# Fitting a nanobody to an acidic site on a CutA homolog

How do you bind a surface where glutamates sit among prolines and aromatic rings? Carboxylates are costly to pull out of water unless they get new hydrogen bond partners, while their nonpolar neighbours benefit from being covered. That is the problem at this site on the probable divalent-cation tolerance protein CutA homolog from Encephalitozoon.

Target sequence: MKRPFAVSVTYPTRESAEESSCELVRRRLAACCQISEITSIYFWKEAIVKETEYKLIAKTFSSLFAGIQEFVAGSHPYEVPEITGMEMHLASRQYLEWMNSCVDDTGQAPNTRQ

Starting nanobody (VHH), 121 residues: QVQLQESGGGLVQAGGSLRLSCAASGRSISTYIMGWYRQAPGKERELVATISILGYGHYADSVRGRFTIARDNAKNTVYLQMNSLNPEDTAVYYCNALKYARGPADYYQYWGQGTQVTVSS

The predicted pose of the binder on its target:
């Protein structure tokens, strides 16, 4: 049985997160994408920087992670984007049924031609 | 390492159209955010349009509905279709390529040399 998964990807702009979210849903790689504005704090050029970023959370299944990873790697504005996956060990039955109805998890690579 | 060369500028009467091209070499533009900027004499360079990696266009308010940005990754070229031109569009137009490395503060840009657009009344 495929397992429910949340895939996290971080973007430099709200527009890039929204564009990828639309494509993931359109390609039926995710049931839903949620975007939040975040503050990232990290070292860069010997200083602590504070930058606004946008976190995309894709609600999907474990069988689709490889396809999502391939799509994001080929379309992301970052050379090395954050792409992480977390399994949902618990989720309500009706929510899982809805998620399953939204995706195409036959194992086929997404069709990139539109 | 990305080299950009604009073409297609020139003199046109108000109400006319021009199509600018930006040919890229050195690297594929397929993973770059591409854009057009312009600078009129005595003014600061301003954004005209950008096109995302996924092909979504974004426009300055002053050109929305008149200009269209497009990319052809197979030809490594970006276009700006300019319709309904007016004298306020007179400027040098610059092509821009933008790529982030590891975060929003870690980016690099490449610029072309520009092409002159002159709109006569």
């Amino acid at each position: 049985m495929k397992r429910p998964f949340a895939v996290s990807v971080t973007y430099p702009t709200r527009e890039s997160a929204e564009e990828s979210s639309c494509e993931l849903v359109r390609r039926r790689l995710a049931a839903c994408c949620q975007i939040s504005e975040i503050t990232s704090i990290y070292f860069w050029k010997e200083a602590i920087v504070k930058e606004t970023e946008y976190k995309l959370i894709a609600k999907t299944f474990s069988s689709l992670f490889a396809g999502i990873q391939e799509f994001v790697a080929g379309s992301h504005p970052y050379e090395v984007p954050e792409i992480t996956g977390m399994e949902m060990h618990l989720a309500s039955r009706q929510y899982l049924e809805w998620m399953n109805s939204c995706v195409d998890d036959t194992g086929q690579a997404p069709n990139t031609r539109q | 390492q990305v080299q950009l060369q604009e073409s297609g500028g020139g003199l046109v009467q108000a109400g006319g159209s021009l199509r600018l091209s930006c040919a890229a070499s050195g690297r594929s533009i397929s993973t770059y955010i591409m854009g057009w900027y312009r600078q009129a004499p005595g003014k600061e360079r301003e954004l005209v349009a950008t096109i995302s990696i996924l092909g979504y266009g974004h426009y300055a308010d002053s050109v929305r509905g008149r200009f269209t940005i497009a990319r052809d990754n197979a030809k490594n070229t970006v276009y700006l279709q300019m319709n309904s031109l007016n004298p306020e569009d007179t400027a040098v137009y610059y092509c821009n390529a933008l790529k982030y490395a590891r975060g929003p503060a870690d980016y690099y840009q490449y610029w072309g040399q520009g092409t002159q657009v002159t709109v006569s009344s």

All structures and binding effects here are computed, and none is measured. Numbering runs sequentially along each chain, not by an antibody scheme. Each mutant is built on and compared with the baseline, meaning the best design so far.

## S to A at position 52

With S to A at position 52, in CDR2, predicted affinity rises. The serine hydrogen bonds to target E19, whereas alanine rests against target E15 and E19, and the backbone of binder I53, L54 and G55 now bonds to E19. Losing the hydroxyl plausibly lets that carboxylate settle against the loop backbone. Binder K99 loses its contact with target E79, and binder Y100 its backbone bond there, but A52 joins the baseline.

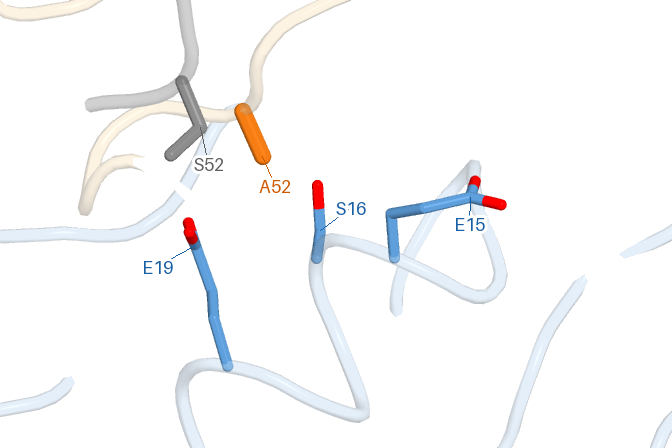
S to A at position 52 near target E15, S16 and E19, with the old side chain gray, the new one orange and target residues blue. These views use one predicted model apiece and draw its polar contacts as dashes; the text counts only contacts that most of the models share.

## A to T at position 52

With A to T at position 52 in place, predicted binding is far weaker than for the baseline. Alanine fits against target E15 and E19, but threonine yields no reliable complex. Its branched beta carbon may crowd this spot, so alanine stays.

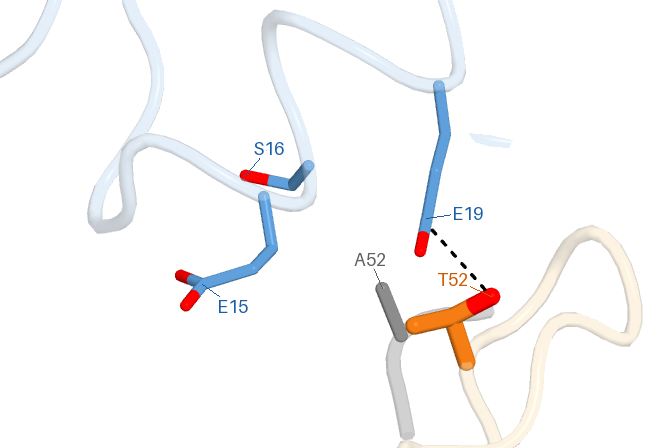
A to T at position 52, beside target E15, S16 and E19.

## I to D at position 53

Mutate I to D at position 53, and modelled binding is greatly diminished. This CDR2 isoleucine lies against target S75 and P77 while its backbone bonds to target E19. The mutant cannot be placed with confidence, perhaps because it trades nonpolar contact for a negative charge near an acidic helix.

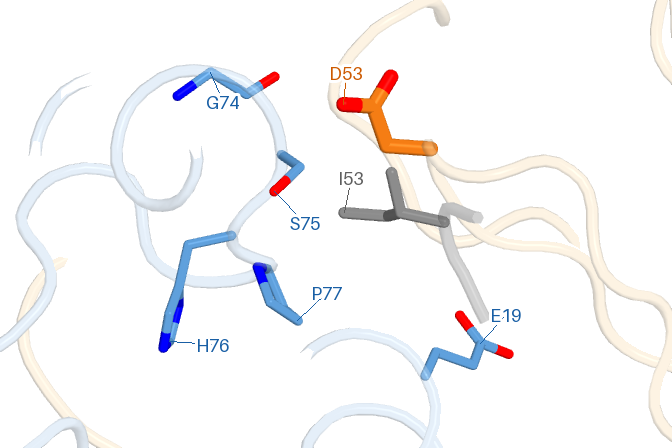
I to D at position 53, with target E19, S75 and P77.

## G to D at position 57

What G to D at position 57 does, basically, is sharply reduce predicted binding. The CDR2 glycine only grazes target E15, and the mutant has no dependable bound structure, so contacts explain little. Altered loop geometry and charge repulsion are both possible.

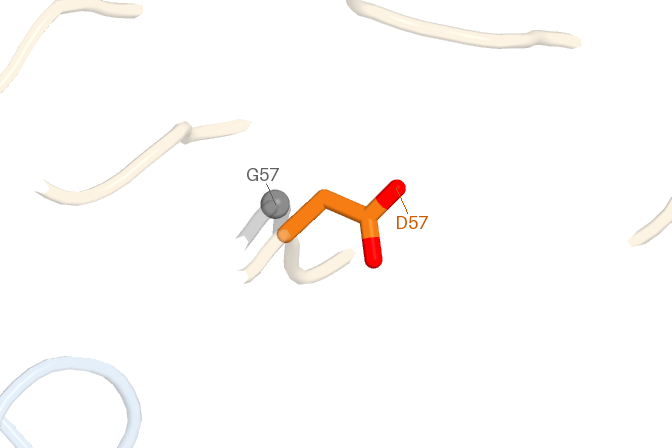
G to D at position 57, with no target residue near enough to draw.

## A to E at position 52, L to I at 54, A to G at 105

The variant with A to E at position 52, L to I at 54 and A to G at 105 is predicted to bind far less tightly than the baseline. Beforehand, A52 meets target E15 and E19, L54 covers target E19, F71 and S75, and A105 in CDR3 touches target W44 and E51. No trustworthy complex emerges afterwards. A glutamate among glutamates is suspect, but the three effects cannot be separated.

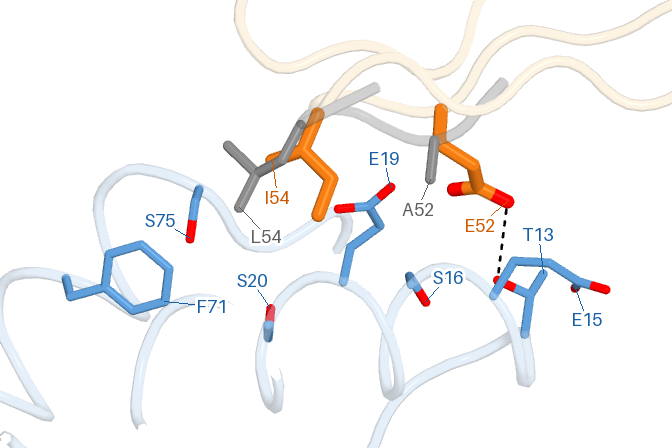
A to E at position 52 and L to I at 54, near target E15, E19, F71 and S75.

## Y to F at position 56

With Y to F at position 56, computed affinity rises. The CDR2 tyrosine lies along target E15, E18 and E19, with a backbone hydrogen bond to E19. Phenylalanine keeps all of that and adds target C22, although binder A52 slips off E19. The ring seems to be the useful part, covering the glutamates' methylene groups without a hydroxyl to accommodate. F56 is carried forward.

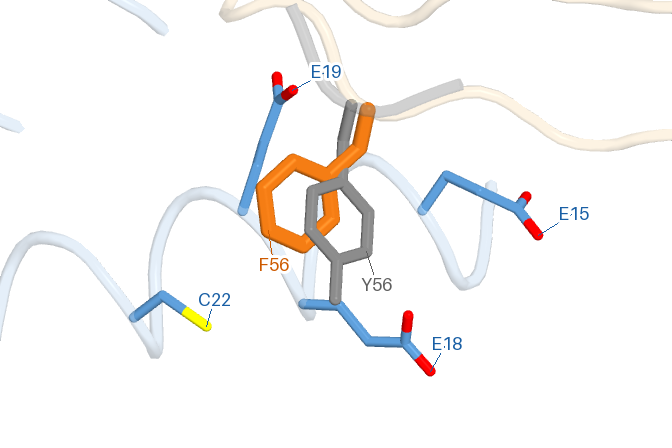
Y to F at position 56, alongside target E15, E18, E19 and C22.

## P to W at position 104

With P to W at position 104 in place, modelled binding is weaker than for the baseline. The CDR3 proline contacts target Y42, E51 and E53, and tryptophan keeps only the glutamates. Binder A105 also loses target E51, while binder I53 gains target H76. The bulky indole probably fits these strands less well.

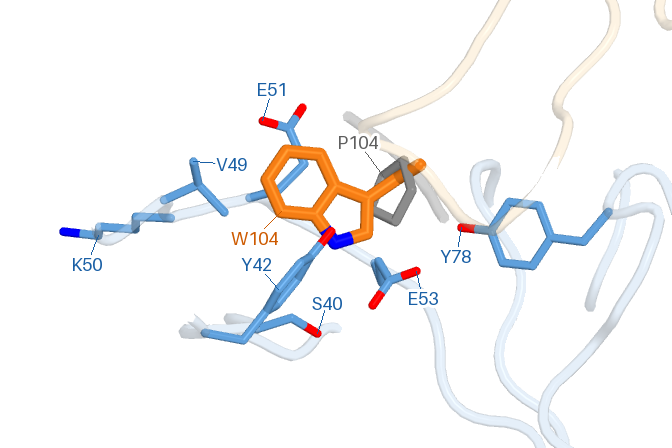
P to W at position 104, among target Y42, E51, E53 and Y78.

## L to I at position 54, Y to V at 100, A to Y at 101

Combine L to I at position 54, Y to V at 100 and A to Y at 101, and predicted binding is severely diminished. In the baseline, L54 sits on the target helices, Y100 meets target P12, P77 and Y78, and A101 pairs backbone to backbone with target E79. The mutant has no convincing placement, and with both CDR2 and CDR3 altered, no single mutation takes the blame.

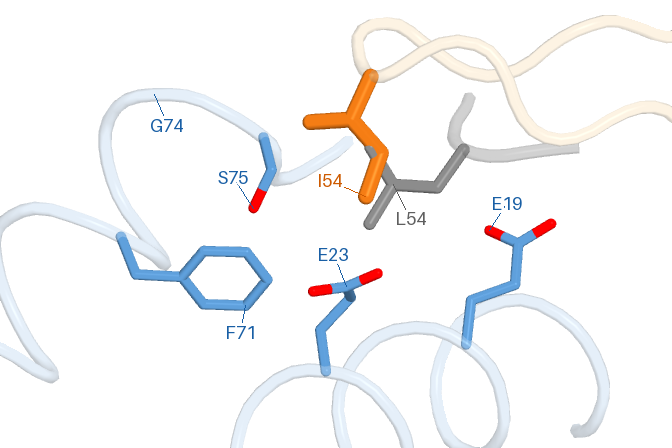
L to I at position 54, near target E19, F71 and S75.

## F to G at position 56

Basically, F to G at position 56 cuts predicted binding drastically. Glycine removes the ring covering target E15, E18, E19 and C22, and no reliable complex remains. Since tyrosine and phenylalanine both support the modelled interface, that coverage likely matters.

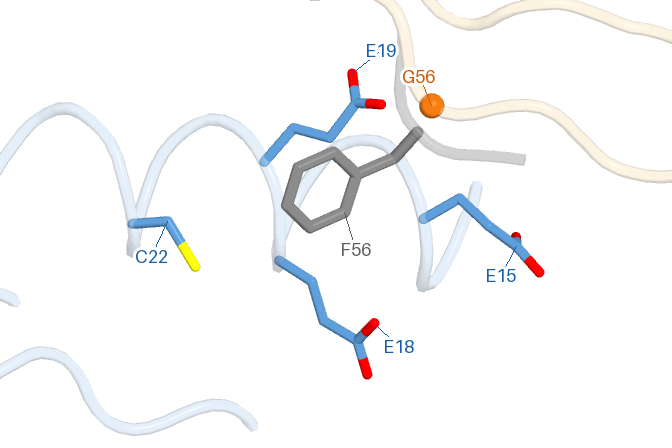
F to G at position 56, facing target E15, E18, E19 and C22.

## L to T at position 54

The variant with L to T at position 54 is expected to bind much less tightly than the baseline. Leucine spans target E19, F71 and S75, whereas threonine leaves the binding mode unresolved. A shorter, more polar side chain presumably cannot fill that space between helices.

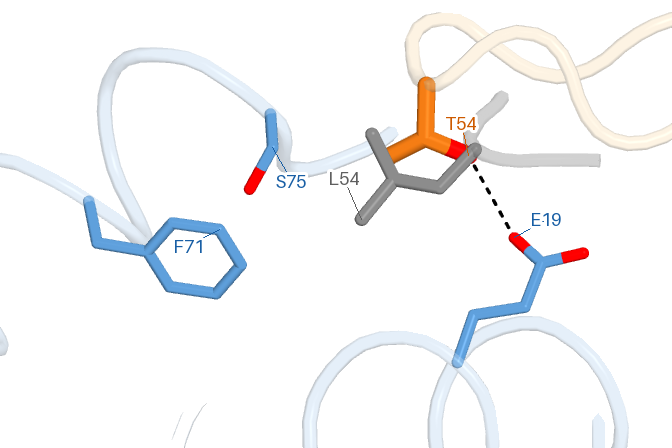
L to T at position 54, with target E19, F71 and S75.

## Y to M at position 100

With Y to M at position 100, predicted affinity stays about where it was. Methionine keeps target P12 and Y78, gives up packing against P77, and makes backbone bonds to target P77 and E79. Binder I53, K99 and A101 gain contacts with target H76, E79 and V80 respectively, while binder L54 and P104 lose target S75 and Y42. The changes appear to cancel, and tyrosine stays.

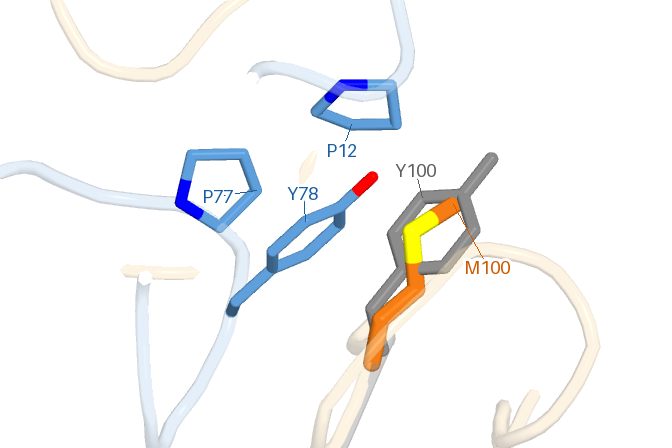
Y to M at position 100, beside target P12, P77 and Y78.

## A to H at position 52

With A to H at position 52 in place, computed binding is weaker than for the baseline. Alanine touches target E15, and histidine adds target S16 and a hydrogen bond to target T13. Those gains do not explain the drop, though fitting the ring may strain the loop. Histidine still gives a defined complex where the smaller threonine does not, so shape probably matters alongside size.

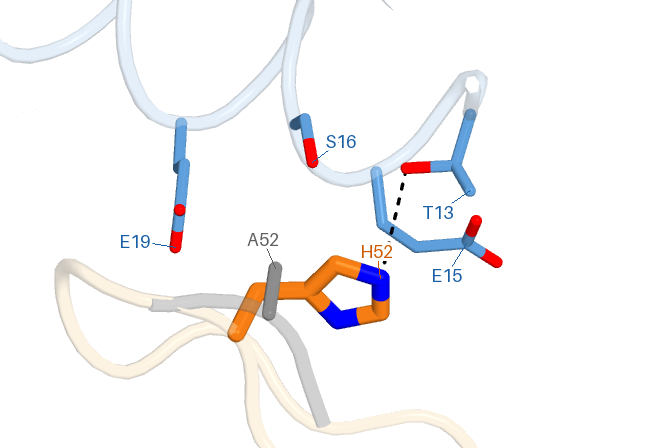
A to H at position 52, near target T13, E15, S16 and E19.

## T to R at position 31

Mutate T to R at position 31, and predicted binding is enhanced. This CDR1 threonine has no consistent target contact, while arginine hydrogen bonds to the backbone of target A73 and H76. Binder P104 also picks up target Y78. Carbonyls near a helix end are good partners for a long, positive donor, which may explain the gain. R31 enters the baseline.

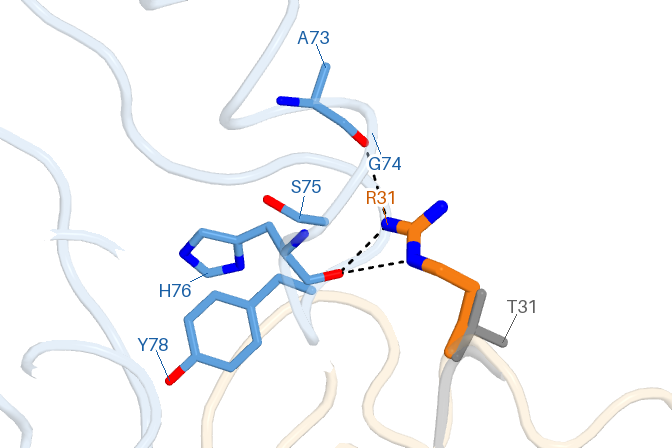
T to R at position 31, with target A73, G74, S75, H76 and Y78.

## G to N at position 55

What G to N at position 55 does is reduce modelled binding. Both residues bond to target E19 through the backbone, so the contacts offer no explanation. This part of CDR2 may prefer glycine's conformational freedom.

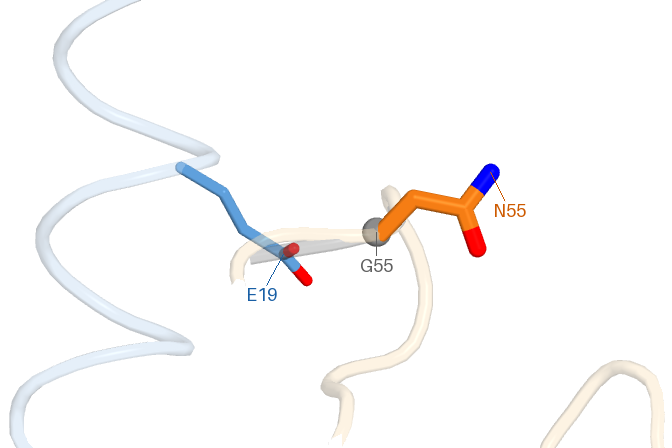
G to N at position 55, next to target E19.

## I to K at position 33, A to Q at 52, Y to S at 100

The variant with I to K at position 33, A to Q at 52 and Y to S at 100 is predicted to bind far less tightly. In the baseline, I33 in CDR1 touches target P77, A52 meets target E15 and E19, and Y100 covers target P12, P77 and Y78. All three become more polar, and no credible complex results. Lost nonpolar packing is a reasonable guess, but the individual costs are unknown.

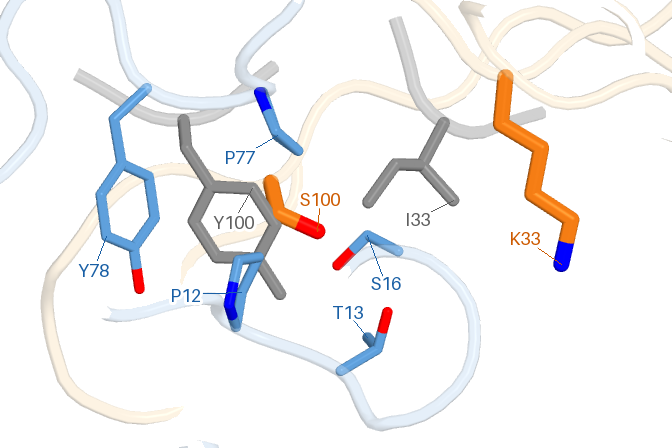
I to K at position 33 and Y to S at 100, near target P12, P77 and Y78.

## I to P at position 53, G to F at 103, P to V at 104

With I to P at position 53, G to F at 103 and P to V at 104, predicted affinity rises. P53 keeps target P77 but loses target S75 and, lacking an amide hydrogen, the bond to target E19. Where glycine only brushes target Y42 and Y78, F103 lies against target Y42 and W44.

V104 retains target E51 and E53, trades packing against target Y42 and Y78 for P12, and adds backbone bonds to target E53 and Y78. Binder R31 also gains target G74, S75 and the Y78 backbone. Aromatic packing and a freed amide at 104 could both help, but no mutation is isolated. All three are carried forward.

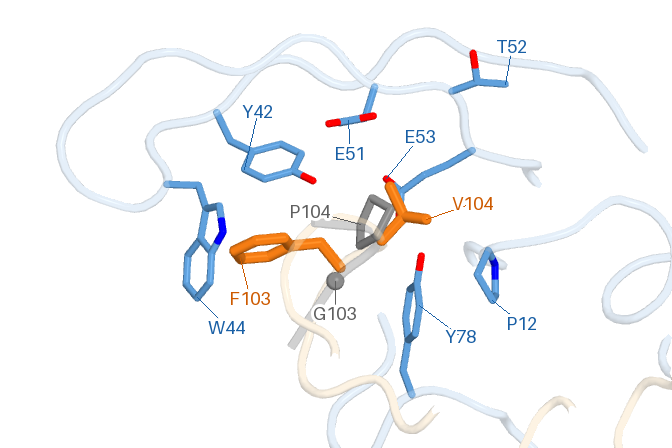
G to F at position 103 and P to V at 104, among target P12, Y42, W44, E53 and Y78.

## G to K at position 57

With G to K at position 57 in place, expected binding is weaker than for the baseline. Lysine, like glycine, hardly reaches target E15, and binder A52 loses target E19. Since either charge is unfavorable here, the loop's shape probably depends on glycine.

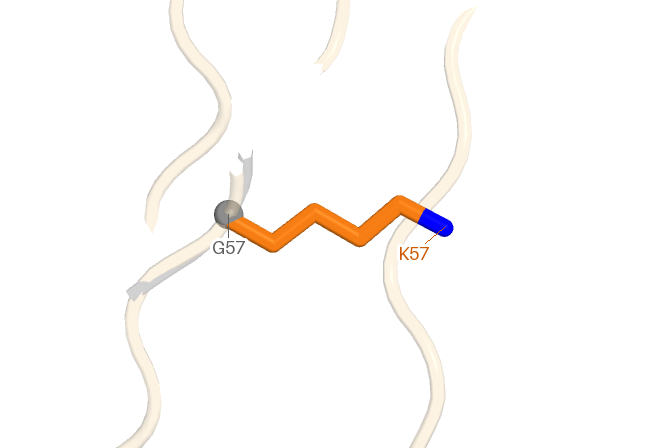
G to K at position 57, with no target residue within drawing range.

## D to M at position 106

Mutate D to M at position 106, and predicted binding is roughly preserved. The CDR3 aspartate touches target W44, and methionine reaches target Y42 as well, but binder F103 and A105 both lose W44. Contact seems merely redistributed, so aspartate stays.

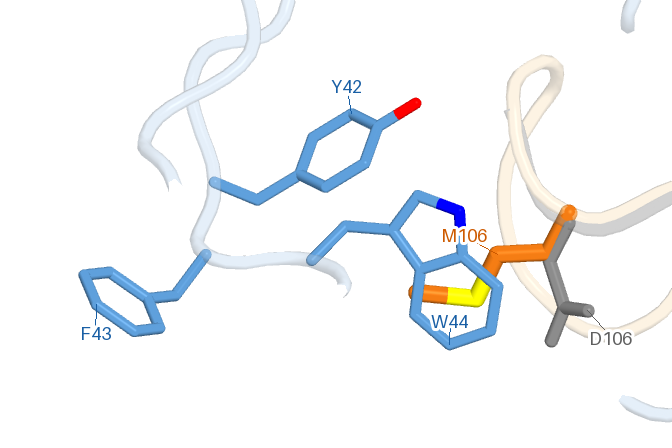
D to M at position 106, beside target Y42, F43 and W44.

## The resulting design and what this target wants

The best design carries T to R at position 31, S to A at 52, I to P at 53, Y to F at 56, G to F at 103 and P to V at 104. Its predicted binding is far better than the starting nanobody's, and its interface is modelled with confidence.

Final sequence: QVQLQESGGGLVQAGGSLRLSCAASGRSISRYIMGWYRQAPGKERELVATIAPLGFGHYADSVRGRFTIARDNAKNTVYLQMNSLNPEDTAVYYCNALKYARFVADYYQYWGQGTQVTVSS

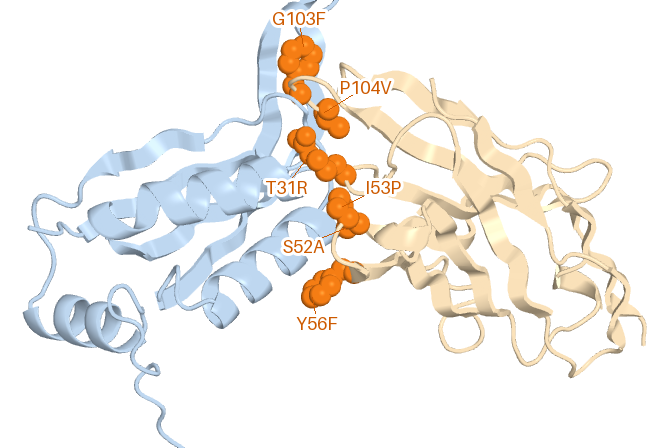
The whole final complex, with the target pale blue, the binder pale orange and side chains that differ from the start as orange spheres.

The predictions favor a CDR2 that holds target E19 with backbone hydrogen bonds and surrounds it with nonpolar side chains. That means a small alanine at 52, leucine at 54 reaching target F71 and S75, phenylalanine at 56 along the acidic helix, and glycines at 55 and 57. Binder I33 and P53 cover target P77, while arginine at 31 bonds to the nearby target backbone.

In CDR3, they favor backbone pairing with target E79 and V80, and tyrosine or methionine at 100 over target P12 and Y78. Binder F103 against target Y42 and W44, and V104 against target E51 and E53, are supported as a set with P53.

They disfavor threonine or histidine at 52, aspartate at 53, threonine at 54, losing the ring at 56, tryptophan at 104, and the tested replacements for glycine at 55 and 57. Acidic as the site is, added positive charge is predicted to help only where it finds a specific partner.